Biochemist: A tryptophan, set in a helix among charged side chains, marks this site on an ArnR1-like winged helix-turn-helix domain-containing protein from Nitrososphaeria.

The target sequence is MKNYEFVRMWVLFHLGYLKSTEKVSESDEVKSFTLIDIWRLLKLSLVYDYPTILELWKLLEDLQHDGLIHIDEDAILSKSHLSITSKGLSFLMNVLKESKTNSDVNKIKERLYDLWAREARLKTPFAPFSLISKEAIKERLEKYLKEIEQGKK

The starting minibinder, 63 residues long, is MTLEEVEDRFFALGRAENRALRRIEARVPDPAERERRLREVRAYFNREFDKLVPIYEEVRRRQ

A model of the two together, with the target as the first chain:
Amino acid sequence: MKNYEFVRMWVLFHLGYLKSTEKVSESDEVKSFTLIDIWRLLKLSLVYDYPTILELWKLLEDLQHDGLIHIDEDAILSKSHLSITSKGLSFLMNVLKESKTNSDVNKIKERLYDLWAREARLKTPFAPFSLISKEAIKERLEKYLKEIEQGKK
Amino acid sequence: MTLEEVEDRFFALGRAENRALRRIEARVPDPAERERRLREVRAYFNREFDKLVPIYEEVRRRQ
Repeated sequence: MKNYEFVRMWVLFHLGYLKSTEKVSESDEVKSFTLIDIWRLLKLSLVYDYPTILELWKLLEDLQHDGLIHIDEDAILSKSHLSITSKGLSFLMNVLKESKTNSDVNKIKERLYDLWAREARLKTPFAPFSLISKEAIKERLEKYLKEIEQGKK
Repeated sequence: MTLEEVEDRFFALGRAENRALRRIEARVPDPAERERRLREVRAYFNREFDKLVPIYEEVRRRQ
């Protein structure tokens, strides 16, 4: 899979955003991803460049092995729920900092935010977004990560 | 049909897709022709997965 690192970032950013909404929304919004649902969203987002479901499962196992996500495993993998860890949130904070001086990292970040805006307009029941603007999605995630960084002090 | 059986169908279809994509990548050296064939395979499997989605949603709702 040529876009492995992009898909890793896409997963981490989506799980990070979902985490950032926990305190803001207590209604019936999406609270966690399963493998099938996050794969369905990725398929809609990338159209022809998405990984197969097997490739995505392997990538998720790699992310858990690296300590960036937690897979709440079940005997049936489609019941396994995904969440970002504190180490995963720290990774996202570092990506955002690096993007300020590294144009390649910034291009990846900006592409992710562009995909989010499009994903939000798909109105799918398995997507974590209710916001339609790239700026609002970006502002919520980046504000949340900044607050966590400040609280660590 | 159980959620496990639906999951098995998703992964069986995923294995078939992975084999088809890898075969094209290994056997088609021309980048333009390879891209065209990959898109055709992805379109085929996209339709097959779309047949599974309503079944998955119904089974999940019952569980």

How do they meet?

Structural biologist: All structures and binding effects here are computed by a model, not measured. The tryptophan is target W39, which touches F10 on the binder's first helix and F49 on its second. The first helix also covers hydrophobic target residues such as I36, I53 and L54, while the second forms salt bridges with target D37, R40 and K43.

Biochemist: What does N18Y+R22Y do on the first helix?

Structural biologist: It is expected to reduce affinity sharply, so the start remains the working design. Binder N18 lies against target T52, while R22 has no steady partner. The variant cannot be placed reliably, so crowding by the tyrosines is only a guess.

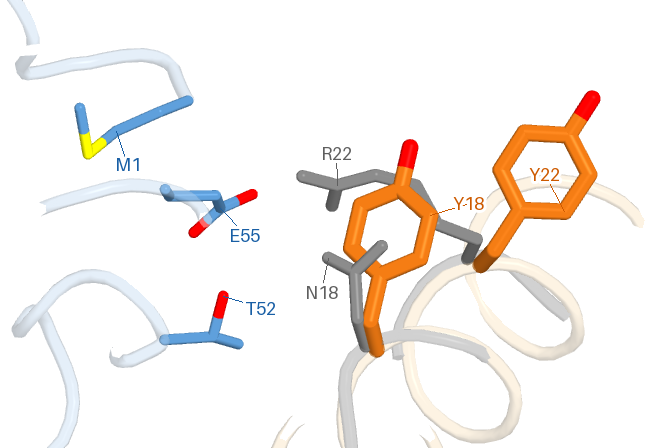
N18Y+R22Y overlaid on the earlier pose near target M1, T52 and E55, with old side chains gray, new ones orange and target residues blue. Throughout, dashed lines are the polar contacts of just the one model drawn; the text goes by what most predictions agree on, which may be fewer bonds.

Biochemist: And F11L+E57Y, one change on each helix?

Structural biologist: The predicted effect is negative, and neither is kept. Binder F11 nestles among target L35, I53, L54 and L77, whereas leucine only grazes L54. Binder Y57 hydrogen-bonds to target D37 and touches R40 and P125, but gives up the salt bridge to R40. Either loss could matter.

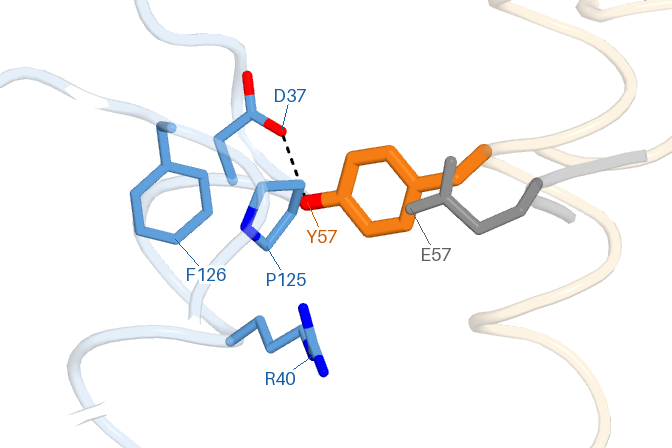
E57Y with target D37, R40, P125 and F126.

Biochemist: How about E7D+E17Q, both on the first helix?

Structural biologist: That pair is predicted to be deleterious and is dropped. Binder D7 keeps the hydrogen bonds to the backbone of target L77 and S78 and adds one to the S78 side chain, but loses packing against L77. Binder Q17 touches target T52 just as glutamate does. These small shifts don't clearly explain the result.

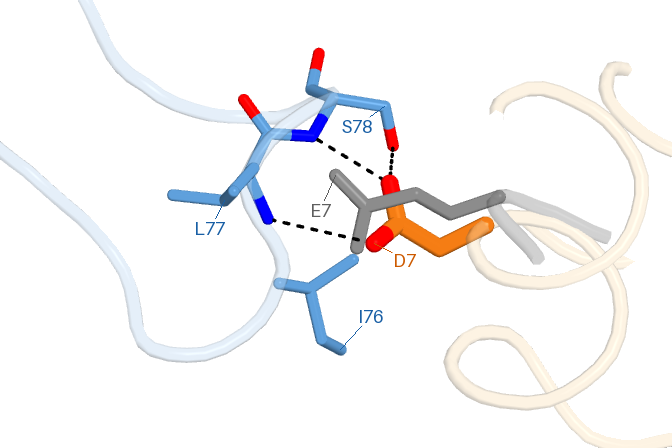
E7D with target I76, L77 and S78.

Biochemist: What happens with F11Y+F49R?

Structural biologist: The predicted effect is strongly negative, so the start stands. No dependable complex emerges. The changes would bring a hydroxyl into the hydrophobic patch around target L35 and a charge beside target W39, and either might be costly to bury.

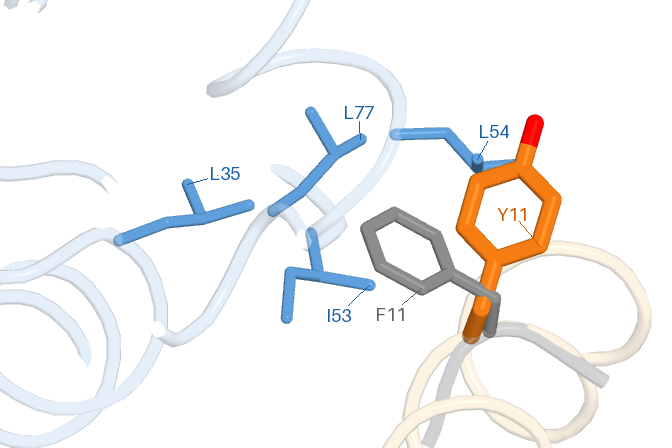
F11Y overlaid on the earlier pose, with target L35, I53, L54 and L77.

Biochemist: And F11V+N46Y+R60N?

Structural biologist: They are expected to reduce affinity greatly and are discarded. The binding geometry becomes uncertain. Valine offers the hydrophobic patch less surface, and the second-helix changes remove the side chains that hydrogen-bond to target K43 and pair with target D37. Their effects can't be separated.

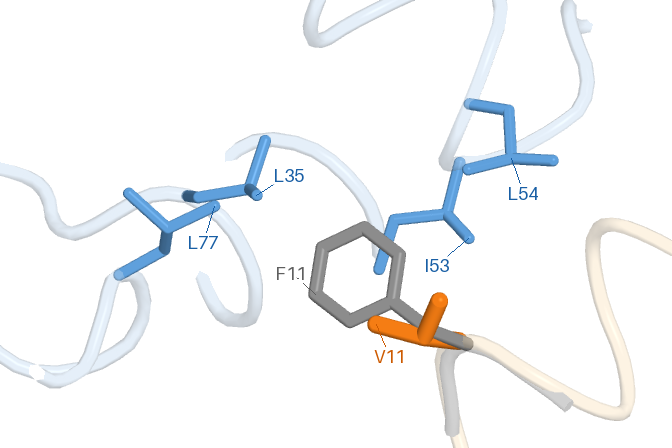
F11V overlaid on the earlier pose, with target L35, I53, L54 and L77.

Biochemist: What comes of E7T+E57D?

Structural biologist: This pair is expected to enhance affinity, and it enters the working design. Binder T7 trades glutamate's hydrogen bonds to the target backbone for packing against target I36 and S78. Binder D57 retains the salt bridge to target R40 but no longer sits close to target D37, so the shorter acid may ease repulsion. Elsewhere, binder N18 gains a hydrogen bond to target T52, and binder V53 meets target R40.

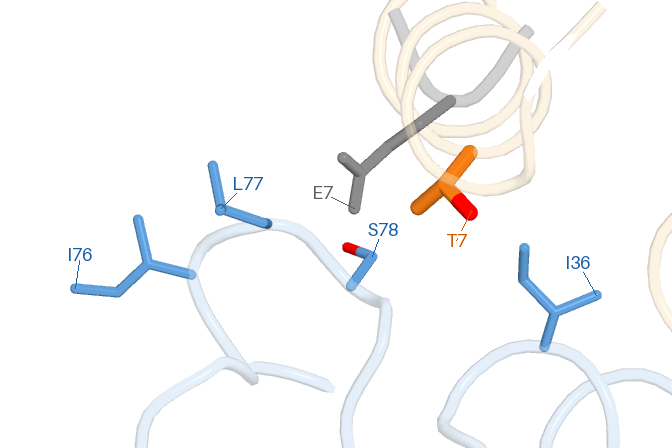
E7T with target I36, I76, L77 and S78.

Biochemist: From there, what does T7L+F10I do?

Structural biologist: It is predicted to be deleterious, so T7 and F10 stay. Binder L7 adds contact with target L77, but I10 reaches only target I36, where phenylalanine also spans W39 and I53. The hydrogen bond from binder N18 disappears too. The broad aromatic ring probably covers this surface better.

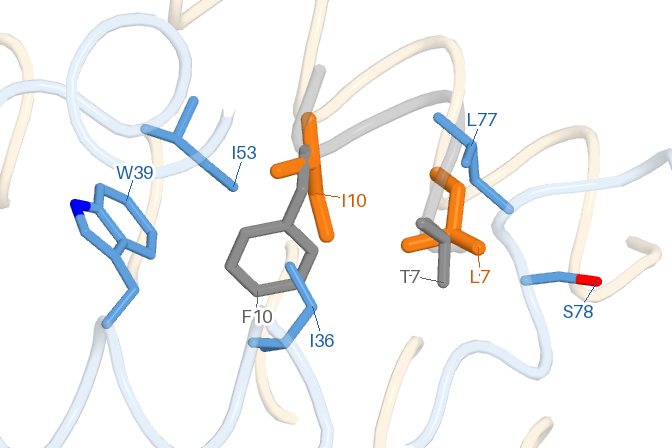
T7L+F10I with target I36, W39, I53, L77 and S78.

Biochemist: How does E4K+D50Y+D57Q fare?

Structural biologist: The predicted effect is large and negative, and nothing carries forward. Binder E4, early in the first helix, has no steady partner, but D50 and D57 pair with target K43 and R40. Removing those acids plausibly costs attraction, though the variant has no trustworthy placement to confirm it.

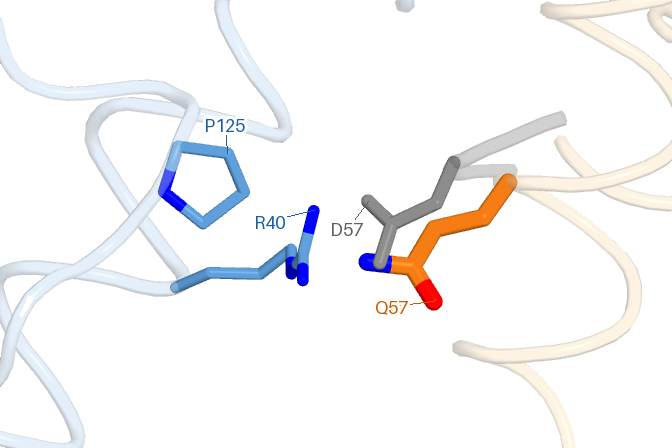
D57Q with target R40 and P125.

Biochemist: And the round with F11S+R42K?

Structural biologist: It is predicted to be highly deleterious and is set aside. Binder F11 rests on target L35 and L54, while R42, on the second helix, hydrogen-bonds to the backbone of target Y50. The new contacts are unresolved, but serine would supply little hydrophobic surface, and lysine lacks arginine's flat spread of hydrogen-bond donors.

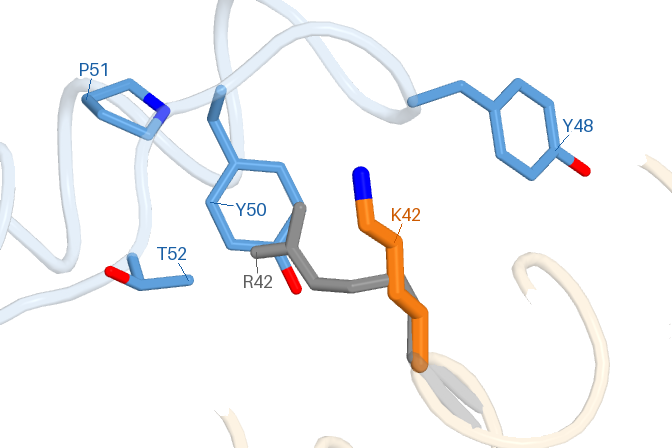
R42K overlaid on the earlier pose, with target Y48, Y50, P51 and T52.

Biochemist: What about L3F+R39W, an aromatic on each helix?

Structural biologist: That is expected to reduce affinity, leaving the working design unchanged. Binder F3 presses against target S78 and K79, which leucine only brushes, and the new tryptophan lies on target Y48 as arginine does. The contacts don't account for the decline.

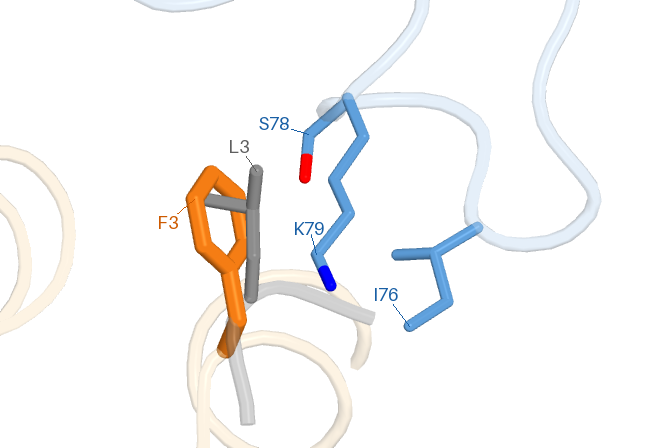
L3F with target I76, S78 and K79.

Biochemist: What follows from E17Q+V53D?

Structural biologist: The predicted effect is positive, and both are kept. Binder Q17 adds a hydrogen bond to target Y50. On the second helix, D53 preserves valine's contact with target R40 and adds a salt bridge, although binder N46 lets go of target K43. E17Q also appears in an earlier losing pair, so the new charge pairing is a tempting explanation, but no round isolates it.

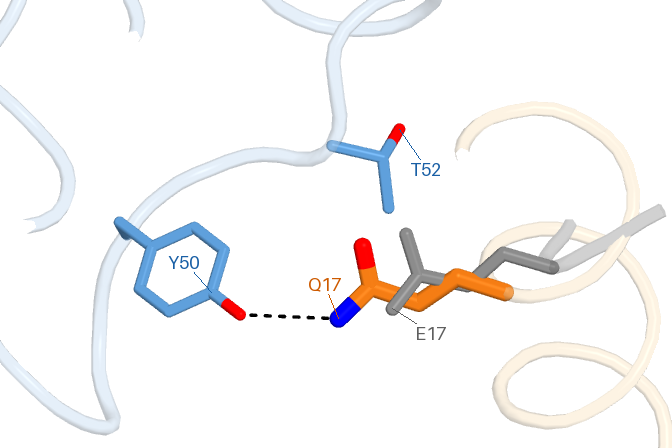
E17Q with target Y50 and T52.

Biochemist: And E4R+L21Y+E35A?

Structural biologist: Together they are predicted to be neutral and aren't adopted. Binder R4 loses the contact that E4 now makes with target I76, and A35 loses a faint one with target K2. Binder Y21 sits more fully against target T52 than leucine does. Gains and losses may cancel.

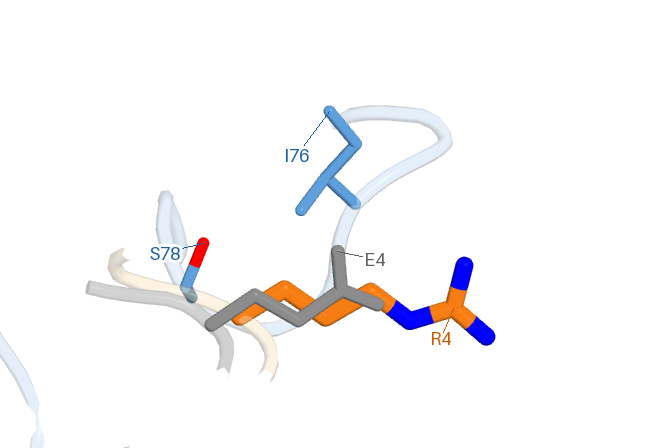
E4R with target I76 and S78.

Biochemist: How does G14I+Q17E+R42Y turn out?

Structural biologist: It is expected to reduce affinity substantially, so the working design holds. No reliable arrangement is found. Binder G14, on the first helix, skims target T52 and I53, where a branched isoleucine might not fit. The glutamine that bonds to target Y50 also goes, as does the arginine that bonds to the backbone of target Y48 and Y50.

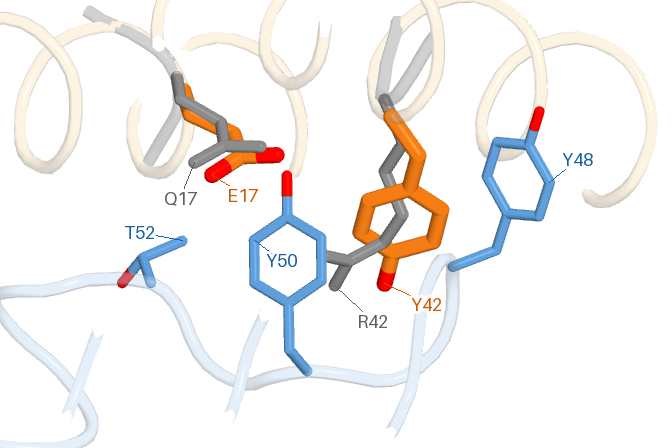
R42Y+Q17E overlaid on the earlier pose, with target Y48, Y50 and T52.

Biochemist: And F11I+G14N+R42Y?

Structural biologist: This set is predicted to be beneficial and joins the working design. Binder I11 holds target I53 and L54 while losing L35. Binder N14 settles against target T52 and I53 and hydrogen-bonds to the I53 backbone. Binder Y42 lies against target Y48 and Y50, replacing arginine's backbone bonds with one to target D49. Since the previous round shares R42Y, the difference lies in binder positions 11, 14 and 17, perhaps in asparagine's fit to the target backbone.

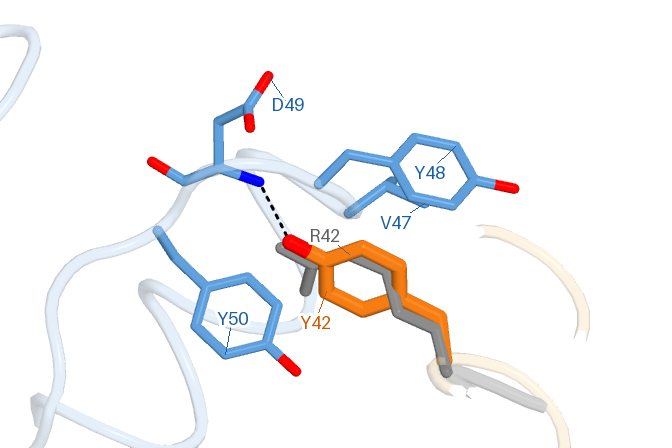
R42Y with target V47, Y48, D49 and Y50, the old binder overlaid on the new pose.

Biochemist: What does L3Y+T7V+R60L do?

Structural biologist: Its predicted effect is strongly negative, and it is dropped. Binder Y3 keeps target K79 but loses S78, while V7 loses target I36 and scarcely reaches S78. Binder L60 forfeits arginine's salt bridge to target D37, its contact with T34 and its bond to the S32 backbone. Binder I11 also leaves its patch, suggesting a wider loosening.

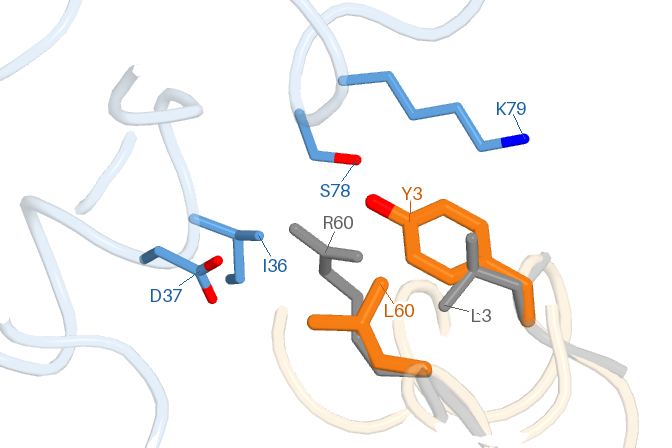
L3Y+R60L with target I36, D37, S78 and K79, the old binder overlaid on the new pose.

Biochemist: How about N14Y+Y42Q?

Structural biologist: The pair is predicted to be severely deleterious, so N14 and Y42 remain. Its position on the target is uncertain. Tyrosine may be too bulky where asparagine meets the backbone of target I53, and glutamine offers no ring to target Y48 and Y50.

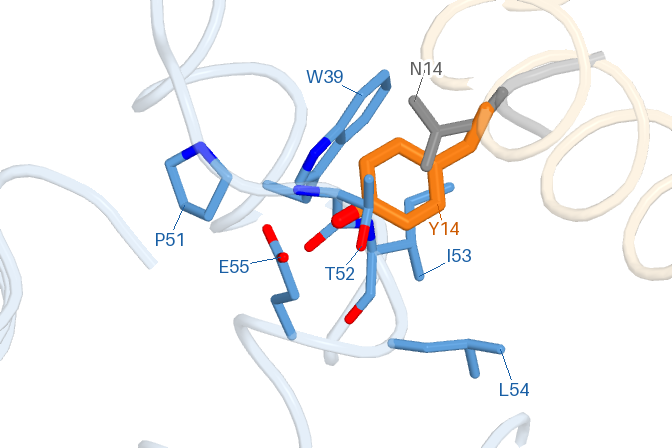
N14Y overlaid on the earlier pose, with target W39, P51, T52, I53, L54 and E55.

Biochemist: And L3I+Y56Q?

Structural biologist: This is expected to reduce affinity markedly and isn't kept. Binder L3 touches target S78 and K79. On the second helix, Y56 hydrogen-bonds to target T34 and leans on I36 and R40. Glutamine may be unable to do both jobs, but without a credible complex, L3I can't be cleared.

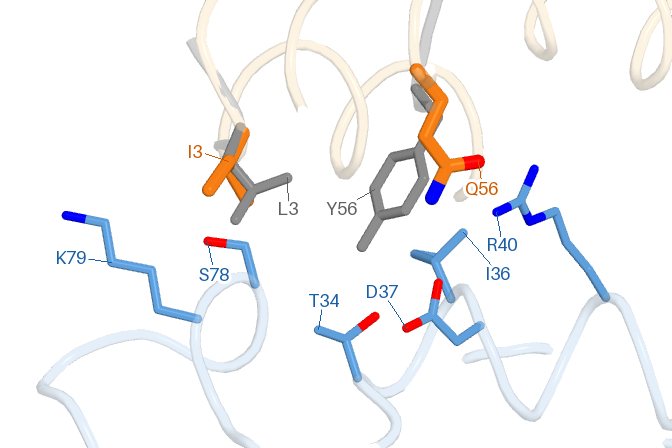
Y56Q+L3I overlaid on the earlier pose, with target T34, I36, D37, R40, S78 and K79.

Biochemist: What about E4M+Y42Q+F49W?

Structural biologist: The predicted effect is very negative, and the working design stays. The changes replace binder E4 beside target I76, Y42 against the target's tyrosines, and F49 against target W39 and K43. The new contacts can't be assigned. Y42Q recurs in a large loss, which casts suspicion on it, though the larger ring at 49 could also crowd the interface.

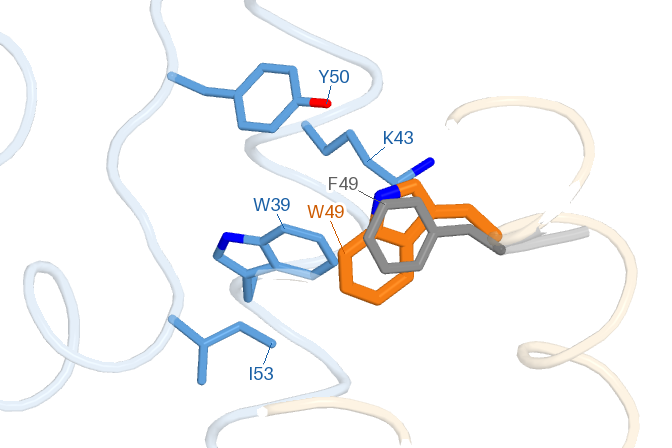
F49W overlaid on the earlier pose, with target W39, K43, Y50 and I53.

Biochemist: Which design comes out best overall?

Structural biologist: The one carrying E7T+F11I+G14N+Q17's amide from E17Q, together with R42Y+V53D+E57D. Its interface is modelled with confidence, and these changes are expected to enhance affinity greatly over the start.

Its sequence is MTLEEVTDRFIALNRAQNRALRRIEARVPDPAERERRLREVYAYFNREFDKLDPIYDEVRRRQ

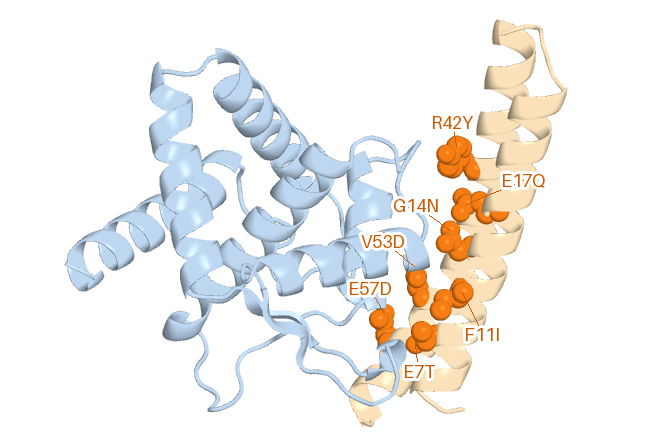
The whole final complex, with the target pale blue, the binder pale orange and side chains that differ from the start as orange spheres.

Biochemist: So what does this target want from a binder?

Structural biologist: The changes come in groups, so preferences at single positions are inferences. The predictions favor a hydrophobic center, with binder F10 and F49 against target W39 and binder I11 on target I53 and L54. Beside it, they favor modest polar side chains: binder T7 by target I36 and S78, N14 at the backbone of target I53, and Q17 at target Y50. Tyrosines at binder 42 and 56 combine packing with hydrogen bonding. Charges are best matched, with aspartates at binder 53 and 57 facing target R40, and binder R60 facing target D37.

The predictions disfavor sets that put small or hydroxyl-bearing residues at binder 11, bulky ones at 14 or glutamine at 42 or 56. The same goes for sets that replace L3, F10 or F49, or strip away the second helix's salt bridges.